Nanobody replacements against an ArpU family transcriptional regulator

The target is an ArpU family transcriptional regulator from Limosilactobacillus.

Target sequence: MGVLFQFQPINKQATAANVRQFFKRDVEKLEQLAGSSLSDIYHSPSFDGVASHTNYLNNTETQVLKAIDARKELCLIVQAITACTETSRTILISKYINHLPMFRIEQLIGYGSSQTKVKQRTALFEFADHYATYGRDLRVKA

Starting nanobody, numbered sequentially along the chain: EVQLVESGGGLVQAGGSLRLSCVASGITISSRLMAWYRQPPGNERDWVATILGGIPTYADSVKGRFTVSRDNAKNTLYLQMNSLEPEDTATYYCWDQRSDIWGQGTLVTVSS

Modelled complex:
């Protein structure tokens, strides 16, 4: 009762829609600004701010600062994905980092089409919860 | 070939501190995405903390109490755990994202 009354109910369907739109639009913009993709960061994180850093020599100070901020945000997005539960993490990596079609995702997680859609909504909500902690709050109040 | 070995677990009183270590071999840990997870008895493995490119992130339940760091010279990932609570009782695992290798775990027990 006490602590729980401070939580507002979250509209899971609207939150999932916001997260889908975020990956479709906002992440693409961040990747363009950073000169790196989520895939680059996820698969080769030990490597390279160096390629982005060499581009800094040819850009204005404003462009350099925007690229640094965008790369930091992409790193936070990757971290929010990895913080999800195993099934949710697998779905998000497969869809938004490895760009696999849904039928391949169904095979990886071992569920049929209907259950995979339900688990995908759960994954989007889990991402929003984690990302709200250290990034942007994509959750929608009921 | 890649191996992660956790250590530093043990029995500690509530309010106490422990420092967990994860020594890596077969990889160089610098700048890699690495994480700590924990598995409370009878429960699923829960995310605790991640470090990527020098940027740490934390689960809400441990934020402010736990700190993840690494020592590249020792090829070791650390989890400093302060203000421990009985709910922190779990086996703690180190994970390297690139290799998808987990350590064997180290048990932390926090008594009242």
């Amino acid at each position: 009762m006490g602590v729980l009354f401070q939580f507002q109910p979250i509209n899971k369907q609207a939150t999932a829609a916001n997260v889908r739109q975020f990956f479709k639009r906002d992440v693409e913009k961040l990747e363009q600004l950073a000169g790196s993709s989520l895939s680059d960061i996820y698969h080769s994180p030990s490597f390279d701010g160096v390629a982005s850093h060499t581009n800094y020599l040819n850009n204005t100070e404003t462009q350099v600062l925007k690229a640094i901020d965008a790369r930091k945000e992409l790193c936070l997005i990757v971290q929010a994905i990895t913080a999800c539960t195993e099934t949710s993490r697998t779905i998000l990596i497969s869809k938004y980092i490895n760009h696999l079609p849904m039928f391949r995702i169904e095979q990886l997680i071992g569920y049929g089409s209907s259950q995979t859609k339900v688990k995908q909504r759960t994954a989007l909500f889990e991402f929003a919860d984690h990302y709200a902690t250290y990034g942007r709050d994509l959750r929608v109040k009921a | 070939e890649v191996q992660l070995v956790e250590s530093g677990g043990g029995l500690v009183q509530a309010g106490g501190s422990l420092r967990l270590s994860c020594v890596a071999s077969g990889i160089t840990i610098s700048s890699r995405l690495m994480a700590w997870y924990r598995q409370p008895p009878g429960n699923e493995r829960d995310w605790v903390a991640t470090i990527l490119g020098g940027i740490p992130t934390y689960a809400d339940s441990v934020k402010g109490r736990f700190t993840v760091s690494r020592d590249n010279a020792k090829n070791t990932l650390y989890l400093q755990m302060n203000s421990l609570e009985p709910e922190d009782t779990a086996t703690y695992y180190c994970w390297d994202q690139r290799s998808d290798i987990w350590g064997q775990g180290t048990l932390v027990t926090v008594s009242s």

All structures and outcomes here come from a model that predicts the complex and scores its interface, and none has been confirmed by experiment.

1. The starting nanobody is the first baseline, and the model cannot place it reliably on the target. What does T57N, in CDR2, do? The variant is inferior by the score and is set aside. Its placement is also uncertain, so there are no contacts to explain the drop.

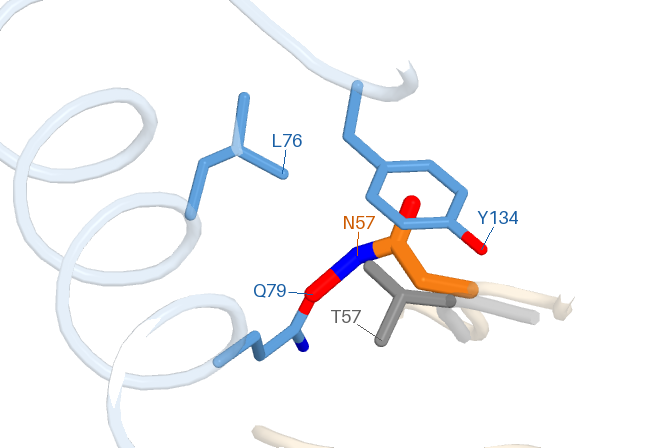
T57N is shown with target L76, Q79 and Y134, with the old side chain in gray, the new one in orange and target residues in blue. Only one of the repeated predictions is pictured each time, with dashes for its possible hydrogen bonds; the text goes by what most predictions agree on, which may be fewer bonds.

2. What happens when S31I in CDR1 and T57I in CDR2 replace small polar residues whose contacts are still undefined? The score is about level, and the baseline stays. The added hydrophobic bulk brings no settled placement, and the separate effects of the replacements are unknown.

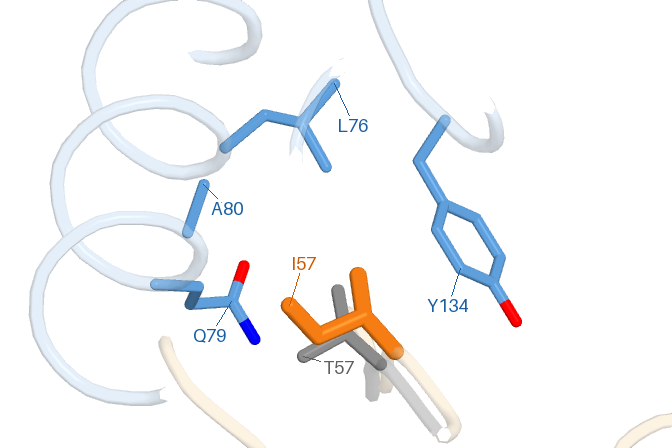
T57I is shown with target L76, Q79, A80 and Y134.

3. Binder Q97, in CDR3, likewise has no assignable partner. How does Q97K fare? It is expected to make little difference and is not kept. The lysine hydrogen bonds to the backbone of target S44, a reminder that a modelled bond need not bring a gain.

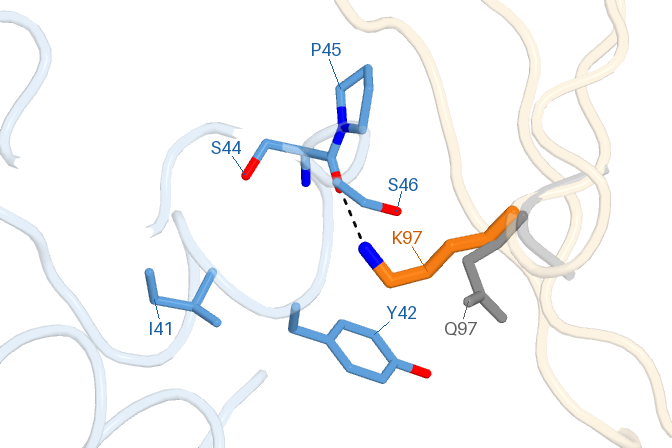
Q97K is shown with target Y42, S44 and P45, with the old binder overlaid on the new pose.

4. Does it matter if T57V exchanges a hydroxyl for a methyl group at this still unplaced CDR2 position? The variant is a better predicted binder and becomes the baseline. The nanobody now has a defined placement, with V57 against target Q79 and Y134. Valine has nearly the shape of threonine, so the gain probably comes from offering the tyrosine ring a compact, wholly nonpolar surface.

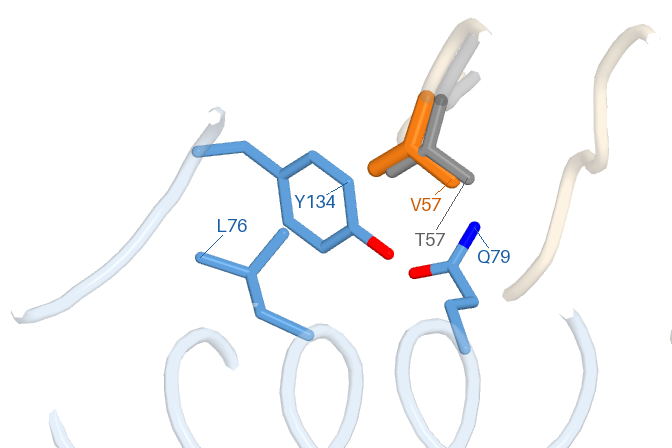
T57V is shown with target L76, Q79 and Y134.

5. Binder R98, in CDR3, makes no consistent contact with the target. What follows from R98K? The variant is comparable by the score, and R98 stays. The nanobody sits differently, but lysine also finds no lasting partner, which suggests that the choice between these positive side chains matters little.

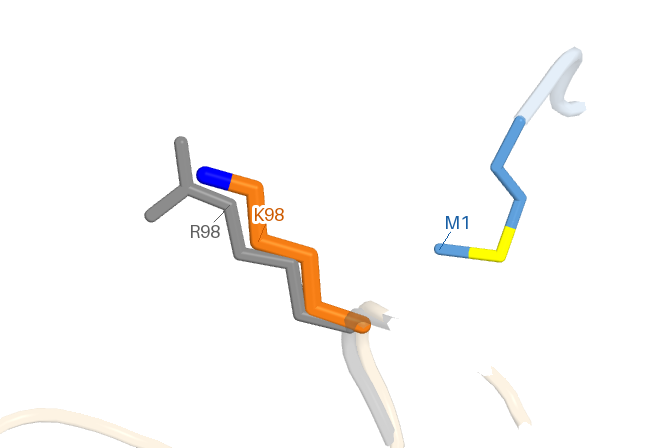
R98K is shown with target M1, with the old binder overlaid on the new pose.

6. Binder P56, in CDR2, only grazes target Q79. What is the effect of P56D? It is expected to hurt greatly and is dropped. The model can no longer position the nanobody with confidence. So light a contact hardly explains this, but proline may hold the loop in shape, or the new charge may be poorly accommodated.

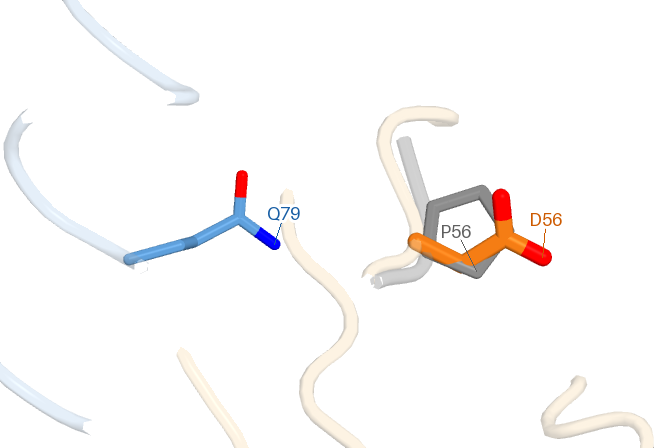
P56D is shown with target Q79, with the variant overlaid on the earlier pose.

7. How does V57A affect the design, given that binder V57 rests on target Q79 and Y134? It yields a poorer predicted binder, so valine remains. The placement becomes unreliable, probably because alanine is too short to fill the space beside those residues.

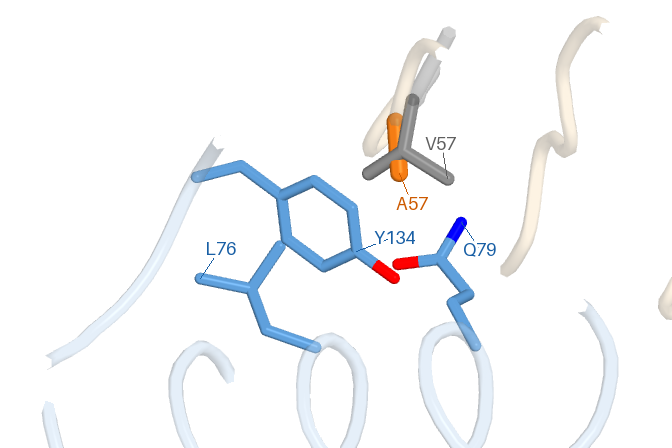
V57A is shown with target L76, Q79 and Y134.

8. In the current baseline, Q97 of CDR3 lies against target Y42. What does Q97L do there? The variant is far inferior by the score and is discarded. No dependable complex emerges. Leucine is similar in size but its side chain cannot hydrogen bond, so the position may need glutamine's polar tip.

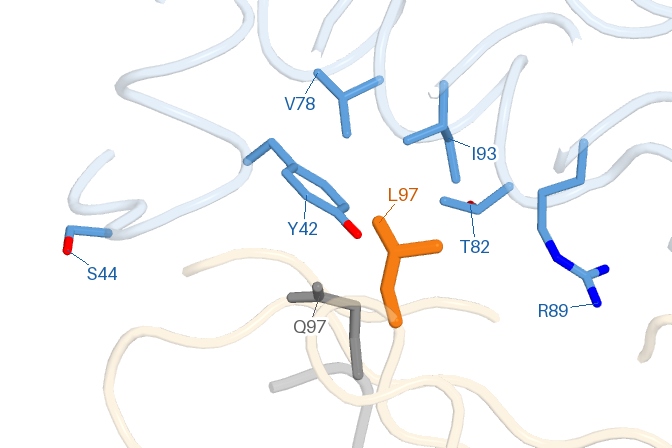
Q97L is shown with target Y42, S44, V78 and T82.

9. Binder L33, in CDR1, brushes target V78 and T82. What comes of L33P? The result is a much poorer predicted binder, and the baseline stands. The nanobody loses its defined position, plausibly because proline restricts the backbone and removes an amide hydrogen where the loop enters a strand.

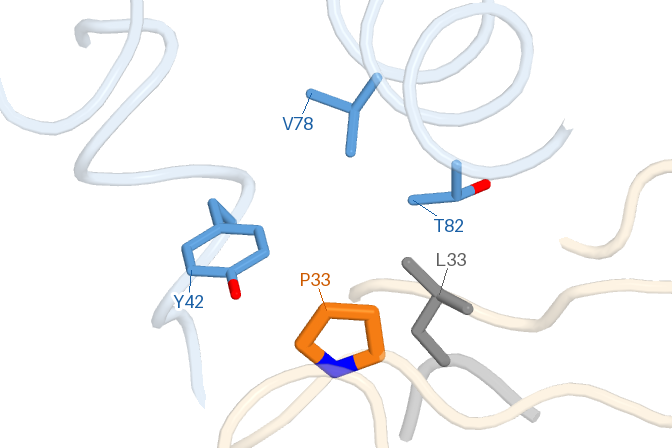
L33P is shown with target Y42, V78 and T82.

10. Binder I51 in CDR2 lightly contacts target Q79, while W95 in CDR3 leans on target T82. How do I51S and W95E fare together? They are expected to hurt badly, and neither is kept. The placement turns uncertain. Both remove hydrophobic bulk that may support the interface or the nanobody's own fold, and this trial cannot divide the blame.

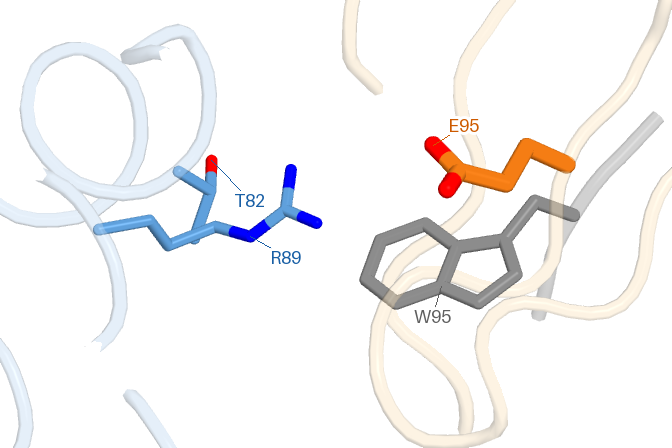
W95E is shown with target T82 and R89.

11. In CDR1, R32 has no regular target partner and L33 just reaches target V78 and T82. What do R32H and L33G do as a pair? The variant is markedly inferior by the score and is rejected. The model finds no convincing arrangement. Glycine may loosen the loop and leave a gap, although R32H could also contribute.

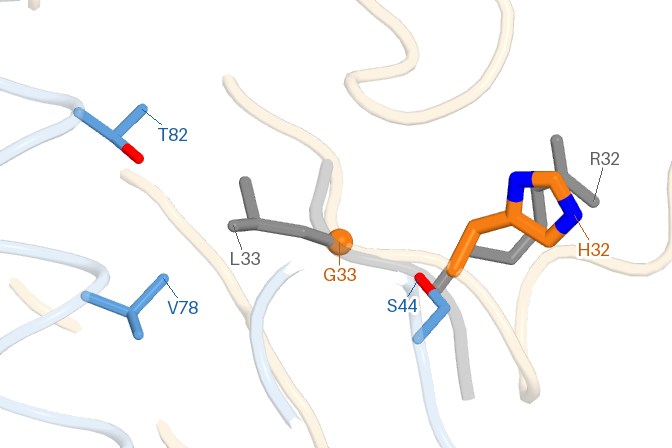
L33G and R32H are shown with target S44, V78 and T82, with the variant overlaid on the earlier pose.

12. What if Q97W puts an aromatic ring where the binder's glutamine meets target Y42? This makes a far poorer predicted binder, so Q97 stays. The complex is again ill defined. Taken with Q97L, this suggests that a flexible polar side chain suits the spot better than a hydrophobic one, and tryptophan may also crowd it.

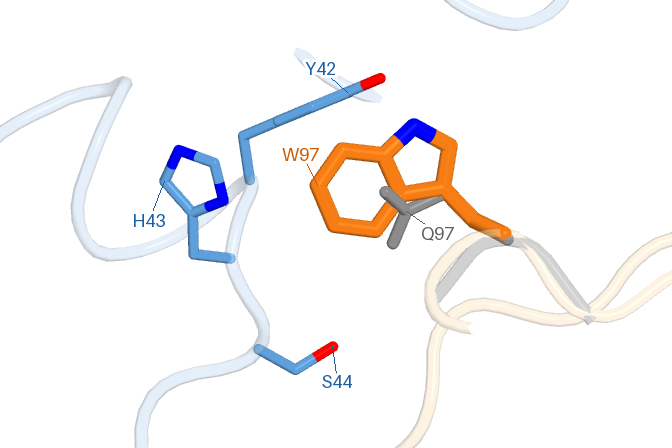
Q97W is shown with target Y42, H43 and S44, with the variant overlaid on the earlier pose.

13. Binder I55, in CDR2, sits against target K72 and hydrogen bonds through its backbone to target Q79. How does I55W turn out? It is expected to hurt severely and is not adopted. No trustworthy placement remains. The large ring may not fit beside K72, pushing the loop away from Q79.

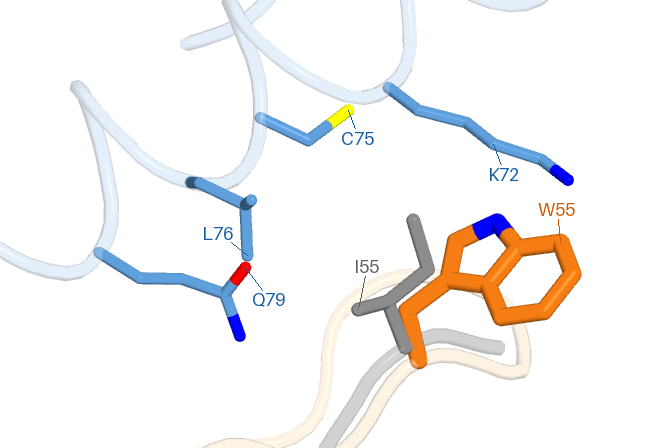
I55W is shown with target K72, C75, L76 and Q79, with the variant overlaid on the earlier pose.

14. Binder T50, in CDR2, presses against target Q79. What happens when T50S removes its methyl group? The variant is far superior by the score and becomes the baseline, carrying T57V with it. S50 hydrogen bonds to Q79, as the backbones of binder I51 and L52 now do, and binder I55 gains contact with target C75. The smaller side chain probably lets Q79 settle against the loop and satisfy its amide group.

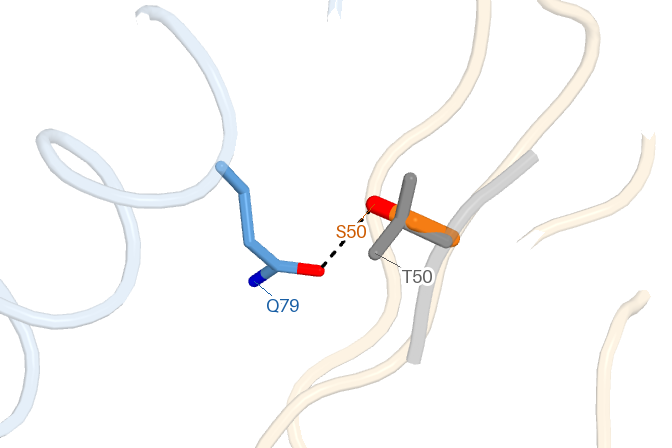
T50S is shown with target Q79.

15. Binder L33 in CDR1 now rests on target T82, and G53 in CDR2 skims target F47. What results from L33F with G53E? The pair gives a better predicted binder, and both join the baseline. F33 spans target Y42, V78, Q79 and T82. E53 lies against target P45, S46 and C75, hydrogen bonds to the S46 backbone and forms a salt bridge with target R71. The backbones of binder S30 and G54 gain hydrogen bonds to target D48, while binder L52 reaches target I41 but loses its backbone bond to Q79. Fuller packing and charge pairing are both plausible causes, and neither replacement can be credited alone.

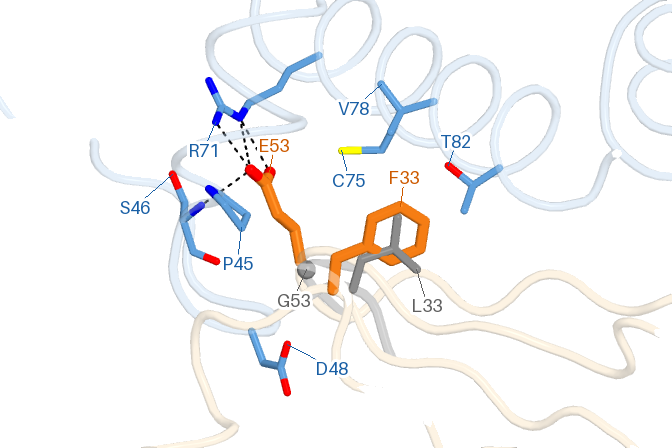
G53E and L33F are shown with target P45, S46, D48, R71, C75, V78 and T82.

16. Binder E53 engages target P45, S46, R71 and C75, and binder V57 contacts target Q79 and Y134. Where do E53L and V57G lead? The variant is inferior by the score, so the baseline holds. L53 touches target P45, S46, F47 and C75 but lacks the salt bridge and hydrogen bond. G57 bonds to Q79 through its backbone but gives up valine's packing. Binder I55 gains target L76, while the backbone bonds from binder S30 to D48 and I51 to Q79 vanish, along with the contact of binder W47 with target H130. The lost charge pair, the lost packing or both may be responsible.

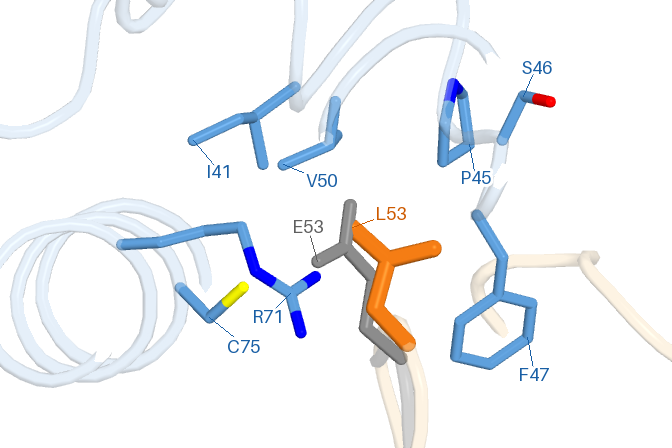
E53L is shown with target P45, S46, F47, R71 and C75.

17. Binder L52, in CDR2, nestles among target I41, P45, C75, V78 and Q79. How does the design respond to L52E? It becomes a much poorer predicted binder, and leucine is retained. The model cannot settle on a complex, probably because burying a charge in this largely nonpolar pocket is costly.

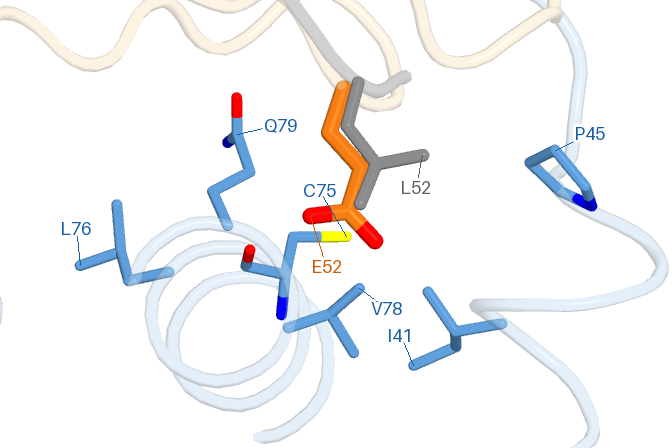
L52E is shown with target I41, P45, C75, V78 and Q79, with the variant overlaid on the earlier pose.

The best design overall comes from trial 15. It carries L33F, T50S, G53E and T57V and is far superior to the start by the score, with a confidently modelled interface.

Final sequence: EVQLVESGGGLVQAGGSLRLSCVASGITISSRFMAWYRQPPGNERDWVASILEGIPVYADSVKGRFTVSRDNAKNTLYLQMNSLEPEDTATYYCWDQRSDIWGQGTLVTVSS

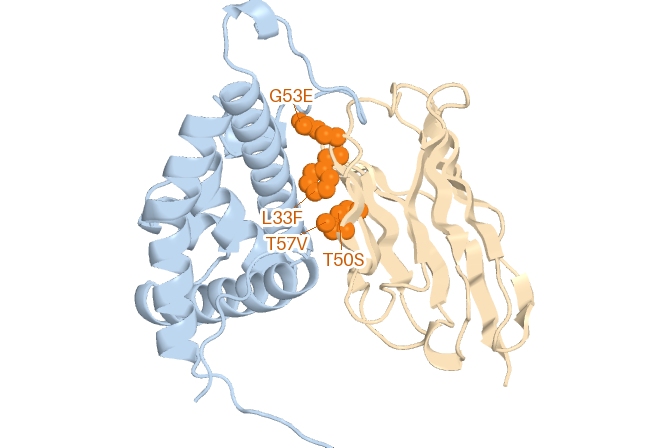
The final complex is shown with the target in pale blue, the binder in pale orange and the side chains that differ from the start as orange spheres.

The predictions favor a binder whose CDR2 fits closely around target Q79. That means a small hydroxyl side chain at binder position 50, backbone hydrogen bonds from I51 and I55, and a compact nonpolar valine at 57 beside target Y134. They also favor leucine at 52 for the pocket around target I41, P45 and V78. An aromatic residue at 33, over target V78 and T82, and an acidic one at 53, next to target R71, are supported as a pair. In CDR3, glutamine at 97 suits target Y42, to which it hydrogen bonds in the final model, and W95 covers target T82. Framework residues Y37, W47, K63 and R70 add contacts that no trial tests.

The predictions disfavor a negative charge at 52, aspartate in place of P56, tryptophan at 55, hydrophobic replacements at 97, proline at 33, and smaller or polar side chains at 57. They also weigh against stripping bulk from 33, 51 or 95, though that evidence comes from paired replacements.